# An antibody Fv against a cupin

This site on the target, a cupin, posed a mixed chemical problem. Its strands presented hydrophobic side chains, while the adjoining loops carried many acidic and polar groups. A binder had to cover the nonpolar surface without stranding charges or hydrogen-bonding groups away from water.

Target sequence: MKVNVDDISGTLVKDNETYVVFDNTTLNKLILSKTILYPEKSTTGHKHPGQEEIYHFVHGHGTIEVDALTQEVSPGSIVLINDGAFHRVHNVSSYENLVFVCIFDGKRDH

Starting Fv: VH: DVQLQESGPSLVKPSQTLSLTCSVTGDSITNRRWSWIRKFPGNRLEYMGFVNDNGKANYNPSLKSRISITRDTSKNQYYLDLNSVTTEDTATYYCANLHGRYWGQGTLVTVSA VL: DIVLTQSPATLSVTPGNSVSLSCRASQSILMVLHWYQQKSHESPRLLIKYASVRVSGIPSRFSGSGSGTDFTLSINSVETEDFGMYFCQQIIISPLTFGGGTKLEIK

All structures and outcomes were computed, with each replacement judged from a predicted interface and none measured. Binder residues are marked HC (heavy chain) or LC (light chain), and unmarked residues belong to the target. Numbering runs sequentially along each chain and follows no antibody scheme. Each variant was built on, and compared with, the best design up to that point, called the baseline.

## Light-chain loops on the target's strands

The LC Ile92Leu replacement in CDR-L3 raised the predicted affinity relative to the starting Fv. Like isoleucine, leucine lay against His59 and made a backbone-to-backbone hydrogen bond with Asn97. Its backbone also gained a further bond to Asn97, and neighbouring LC Ile93 reached His59. Moving the side-chain branch away from the backbone may have let the loop settle more comfortably. This variant became the baseline.

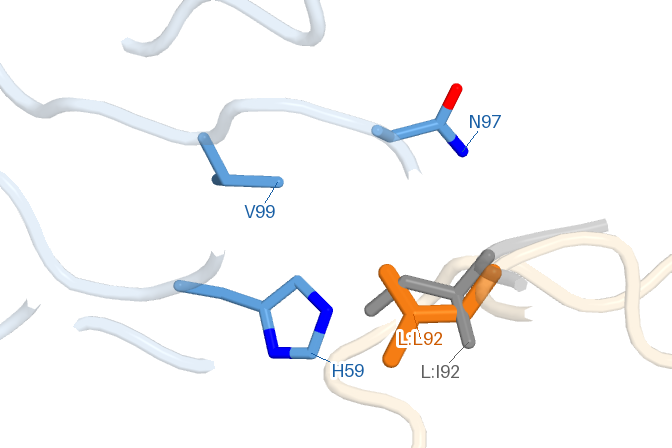
LC Ile92Leu beside His59, Asn97 and Val99, with the old side chain in gray, the new one in orange and target residues in blue. Dashes in these pictures mark polar contacts in a single prediction; the text follows the consensus of the predictions, so the two can differ.

After LC Tyr50Ala, the binder showed a large loss in predicted affinity. The CDR-L2 tyrosine had covered Val20, Phe22 and Ile36 and hydrogen-bonded to Tyr38. The alanine variant could not be placed reliably on the target, so its contacts were unknown. A methyl group was presumably too small to cover this hydrophobic patch, and tyrosine stayed.

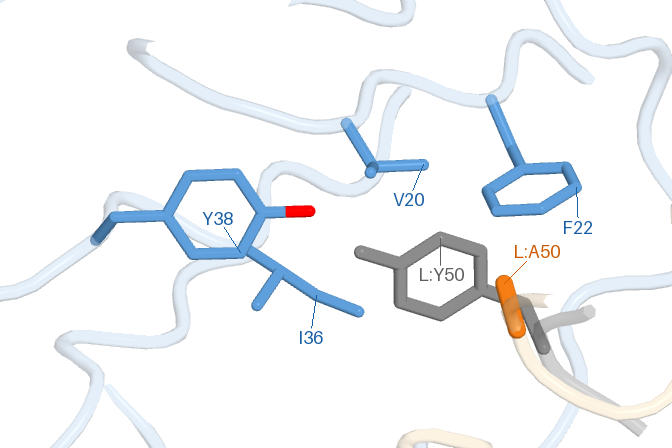
LC Tyr50Ala with Val20, Phe22, Ile36 and Tyr38.

The LC Leu30Tyr variant's modelled engagement with the target remained about steady. In CDR-L1, leucine had touched Asp6 and Val99. Tyrosine kept Asp6, exchanged Val99 for Val58 and His59, and hydrogen-bonded to the Val58 backbone. Elsewhere, LC Ser67 shifted from Asp6 to Asp7, HC Asn58 lost its bond to the Ser94 backbone, and LC Leu92 lost its added bond to Asn97. Gains and losses apparently cancelled, and leucine was retained.

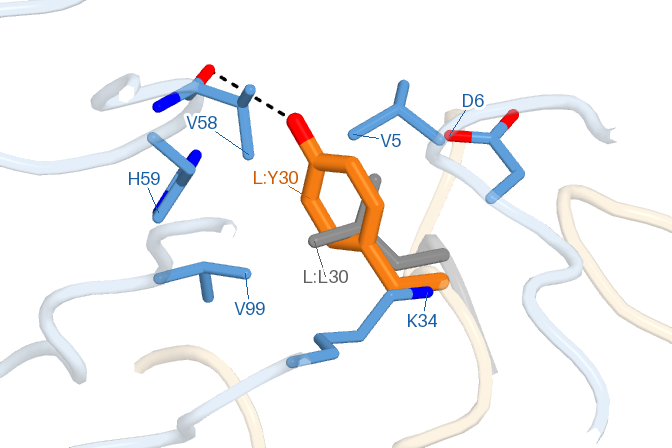
LC Leu30Tyr among Asp6, Val58, His59 and Val99.

## Around Tyr38 and His59

HC His99Lys was expected to strengthen the complex. The CDR-H3 histidine had rested against Tyr38, whereas lysine formed a salt bridge with Asp15 and a hydrogen bond to the Asn16 backbone. A long, reliably positive side chain probably suited this acidic stretch better than a shorter, mostly neutral ring. The lysine joined LC Leu92 in the baseline.

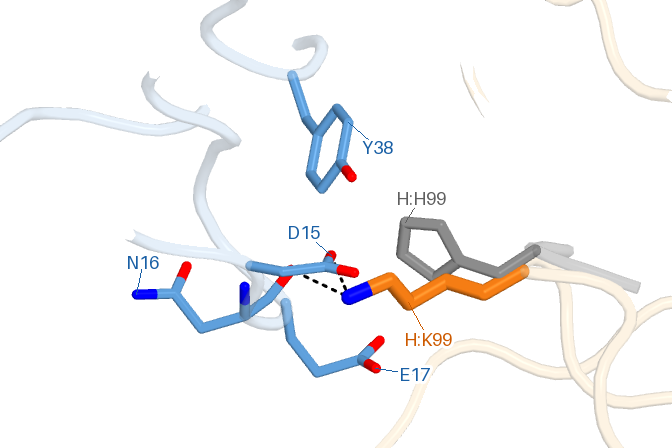
HC His99Lys near Asp15, Asn16, Glu17 and Tyr38.

Once LC Leu92Ile restored the original residue, the binder was predicted to hold the target more loosely. Isoleucine kept the His59 contact and the backbone pairing with Asn97, but lacked leucine's additional bond there. The preference between these isomers thus held with HC Lys99 present, pointing to shape as the likely cause. Leucine remained.

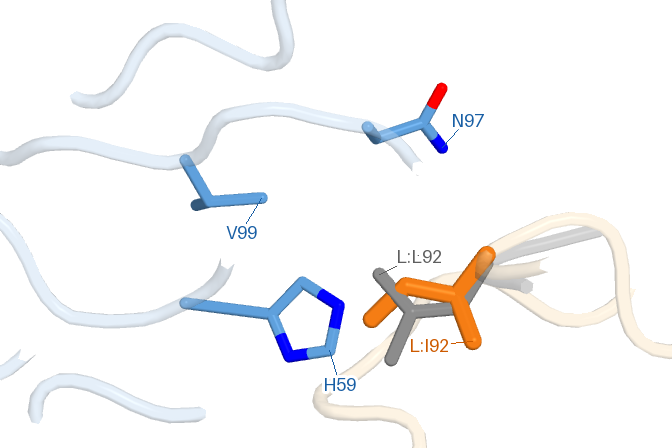
LC Leu92Ile beside His59, Asn97 and Val99.

With LC Tyr50Phe, predicted binding held about steady. Phenylalanine still covered Val20, Phe22 and Ile36, although the hydrogen bond to Tyr38 disappeared, as did the added bond from LC Leu92 to Asn97. Set beside the alanine result, this suggested that the ring mattered far more than its hydroxyl. It also showed that the added Asn97 bond could go at little cost. The baseline kept tyrosine.

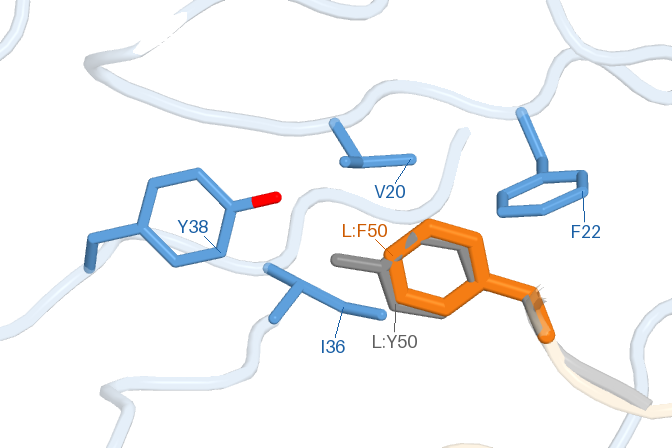
LC Tyr50Phe with Val20, Phe22, Ile36 and Tyr38.

## CDR-H2 and CDR-L3

HC Asn52Ser neither raised nor lowered the predicted affinity appreciably. The CDR-H2 asparagine had only grazed Pro39, Glu40 and Lys41, and serine just brushed Lys41. Exchanging small polar residues at such a loose contact probably put little at stake, and the baseline was unchanged.

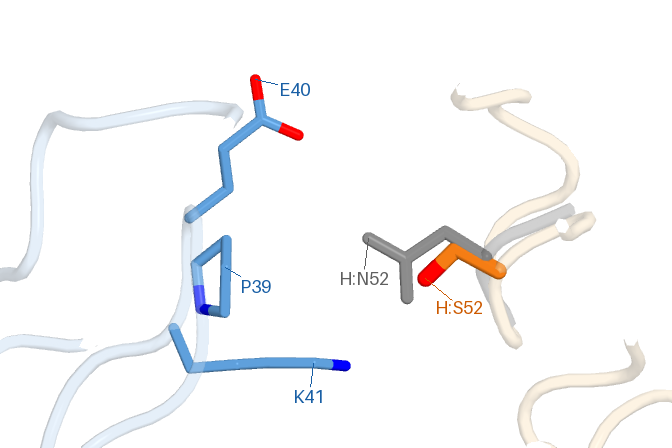
HC Asn52Ser near Pro39, Glu40 and Lys41.

After LC Leu92Asp, the computed affinity fell below the baseline. Aspartate hydrogen-bonded to Asn97 through both backbone and side chain, but gave up the backbone-to-backbone pairing and the packing against His59. LC Ile93 also left His59, while LC Leu30 moved onto it from Asp6. The new polar bond apparently could not repay the lost fit, and aspartate was discarded.

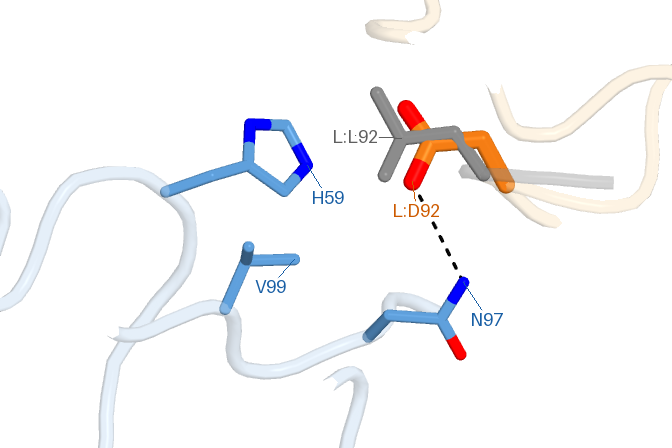
LC Leu92Asp beside His59, Asn97 and Val99.

The HC Asn58His variant's engagement with the target was predicted to stay much the same. Histidine preserved asparagine's hydrogen bond to the Ser94 backbone, packed against that residue and added a bond to Glu40. The contacts did not explain why these additions brought no benefit. Asparagine was kept.

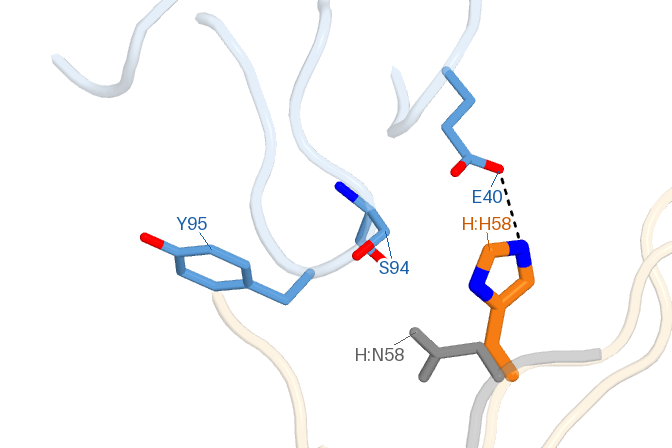
HC Asn58His with Glu40, Ser94 and Tyr95.

LC Leu92Lys was expected to weaken the complex severely. Lysine still lay against His59, but leucine's hydrogen bonds to Asn97 were gone. The disturbance spread: LC Met31 and LC Tyr50 both left Ile36, and LC Ser67 left Asp6. New contacts from LC Leu30 to Lys34 and His59, and from LC Tyr50 to Asp15, did not compensate. Since both charges had fared poorly, the position seemed to need a neutral side chain that preserved the backbone pairing, and leucine stayed.

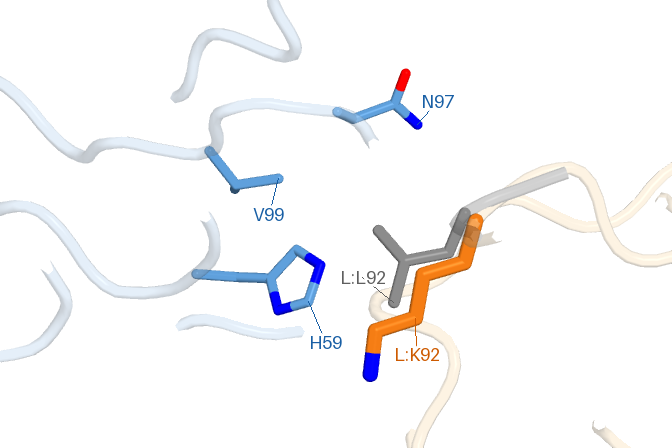
LC Leu92Lys beside His59, Asn97 and Val99.

Once LC Ile93Val was in place, the modelled binder held the target about as before. Isoleucine had touched His59 and Glu96, and the shorter valine reached only Glu96. That His59 contact appeared dispensable, unlike the fit of the preceding residue, but valine offered no advantage and was not kept.

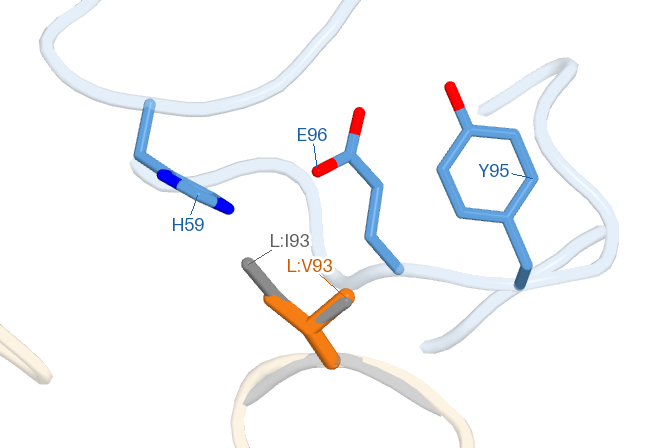
LC Ile93Val near His59, Tyr95 and Glu96.

## Asn97, Asp15 and Glu96

With LC Val32Asp, predicted binding improved greatly. The CDR-L1 valine had made only glancing contact with Ile36 and Asn97, whereas aspartate hydrogen-bonded to Asn97. LC Leu30 gained His59 and LC Ile93 gained Tyr95, while LC Met31 lost Ile36 and LC Leu92 lost its added Asn97 bond. A carboxylate plausibly gave the asparagine's amide a partner that valine could not, although the neighbouring shifts may have contributed. Unlike aspartate at LC 92, it did so without displacing a well-packed side chain. It was carried into the baseline.

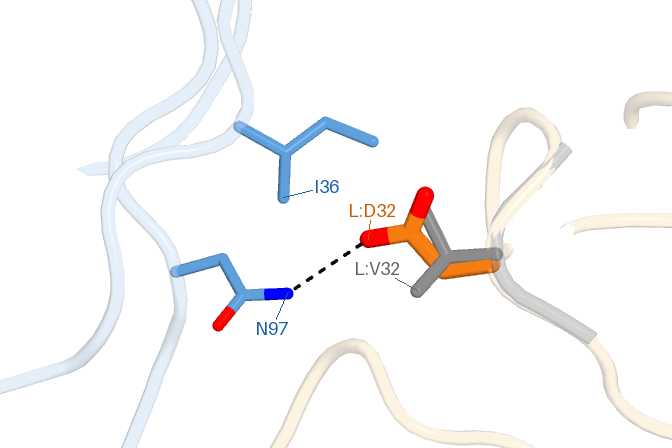
LC Val32Asp with Ile36 and Asn97.

The framework replacement LC Lys49Arg left the predicted affinity about level. Arginine maintained lysine's salt bridge with Asp15, and HC Lys99 picked up one with Glu17. Either positive side chain seemed adequate here, so lysine remained.

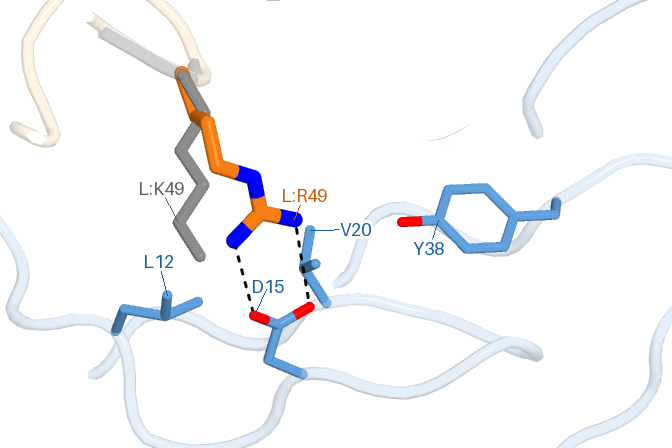
LC Lys49Arg near Leu12, Asp15, Val20 and Tyr38.

After LC Ile93Arg, the computed affinity was on a par with the baseline. Arginine kept isoleucine's packing against Tyr95 and Glu96, lost His59 and formed a salt bridge with Glu96. A charge pair on a loop may gain little when water already satisfies both partners. The replacement was not adopted.

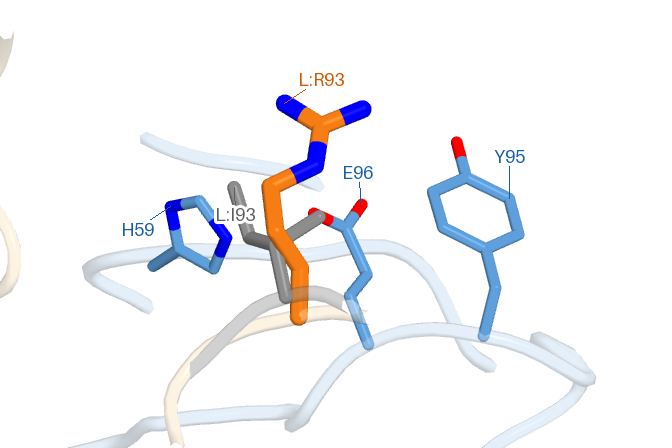
LC Ile93Arg near His59, Tyr95 and Glu96.

## CDR-L1, CDR-L3 and CDR-H1

The LC Met31Tyr variant's modelled engagement with the target faded sharply. Methionine had lain against Phe22 and Lys34, and tyrosine touched both as well as Asp6. The contacts alone did not account for the loss. A rigid ring may have fitted poorly where a slender, flexible chain could adapt, and methionine was retained.

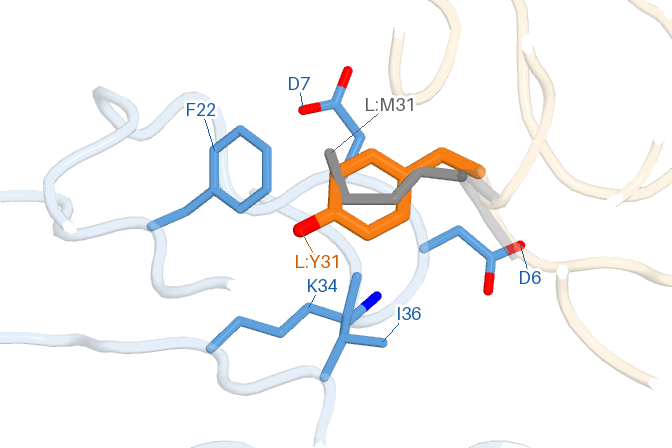
LC Met31Tyr among Asp6, Phe22, Lys34 and Ile36.

LC Leu30Val was expected to weaken the complex. Leucine had spanned Asp6, His59 and Val99, but valine reached only Asp6. Because the larger tyrosine had been tolerated earlier, the position probably needed enough length to reach across to His59 or Val99. Leucine stayed.

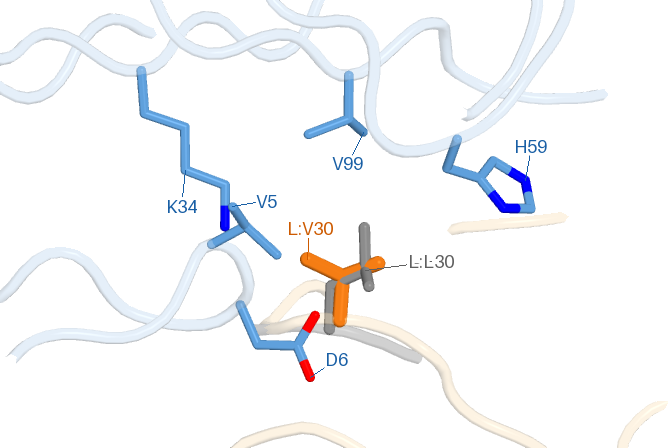
LC Leu30Val with Asp6, His59 and Val99.

Once LC Ile93Val was repeated, now with LC Asp32 present, predicted binding was again essentially unchanged. Valine kept Tyr95 and Glu96 and gave up His59, reinforcing the view that this position was permissive. The baseline kept isoleucine.

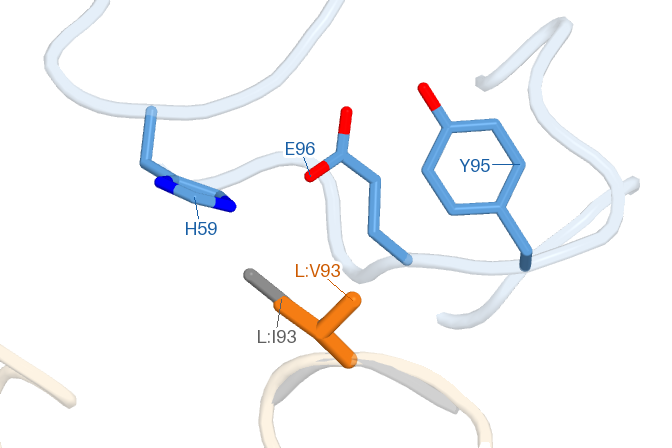
LC Ile93Val near His59, Tyr95 and Glu96.

With HC Arg32Asn, predicted binding weakened. The CDR-H1 arginine had packed against Glu17, which asparagine scarcely reached, and adjacent HC Arg33 lost its backbone hydrogen bond to the same glutamate. Arginine's length, and perhaps its charge, seemed to hold this loop against the target, so it was kept.

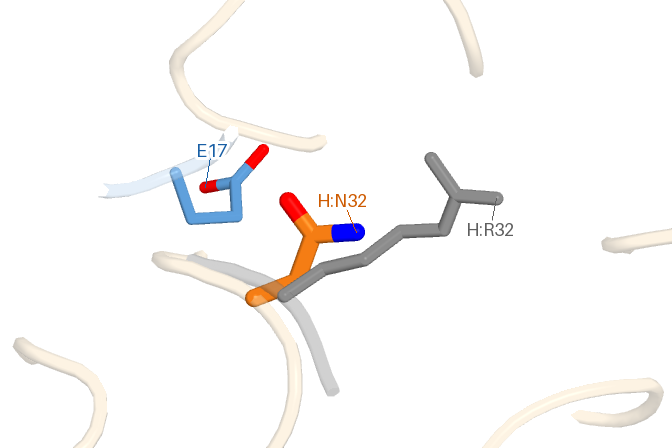
HC Arg32Asn beside Glu17.

## The resulting interface

The best design combined LC Ile92Leu + HC His99Lys + LC Val32Asp. It was predicted to bind much better than the starting Fv, and its interface was modelled with confidence.

Final Fv: VH: DVQLQESGPSLVKPSQTLSLTCSVTGDSITNRRWSWIRKFPGNRLEYMGFVNDNGKANYNPSLKSRISITRDTSKNQYYLDLNSVTTEDTATYYCANLKGRYWGQGTLVTVSA VL: DIVLTQSPATLSVTPGNSVSLSCRASQSILMDLHWYQQKSHESPRLLIKYASVRVSGIPSRFSGSGSGTDFTLSINSVETEDFGMYFCQQILISPLTFGGGTKLEIK

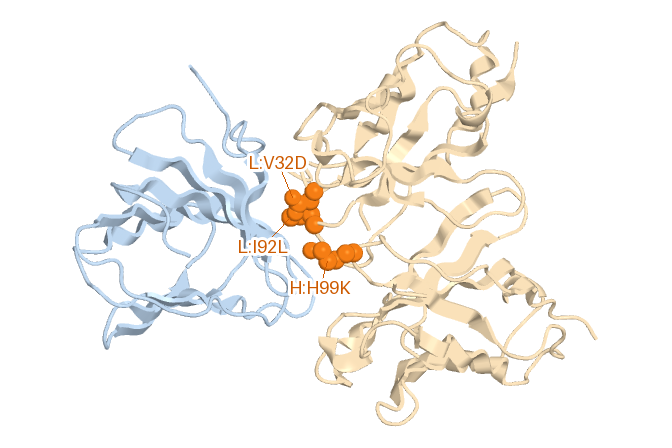
The final complex, with the target in pale blue, the binder in pale orange and side chains that differ from the start as orange spheres.

## What this target wants from a binder

The predictions favored an aromatic ring at LC 50 over Val20, Phe22 and Ile36, with the hydroxyl optional. Nearby, they preferred flexible methionine at LC 31 and a side chain with at least leucine's reach at LC 30. Around Asn97, they favored aspartate at LC 32 and leucine at LC 92, the latter packing against His59 while its backbone paired with the target's. The acidic stretch from Asp15 to Glu17 was best met by long, positive side chains: lysine at HC 99, arginine at HC 32, and lysine or arginine at LC 49.

LC 93, HC 52 and HC 58 tolerated the replacements tried, and extra contacts there brought no predicted gain. The predictions argued against stripping the ring from LC 50, putting tyrosine at LC 31, shortening LC 30 or HC 32, and placing either charge at LC 92.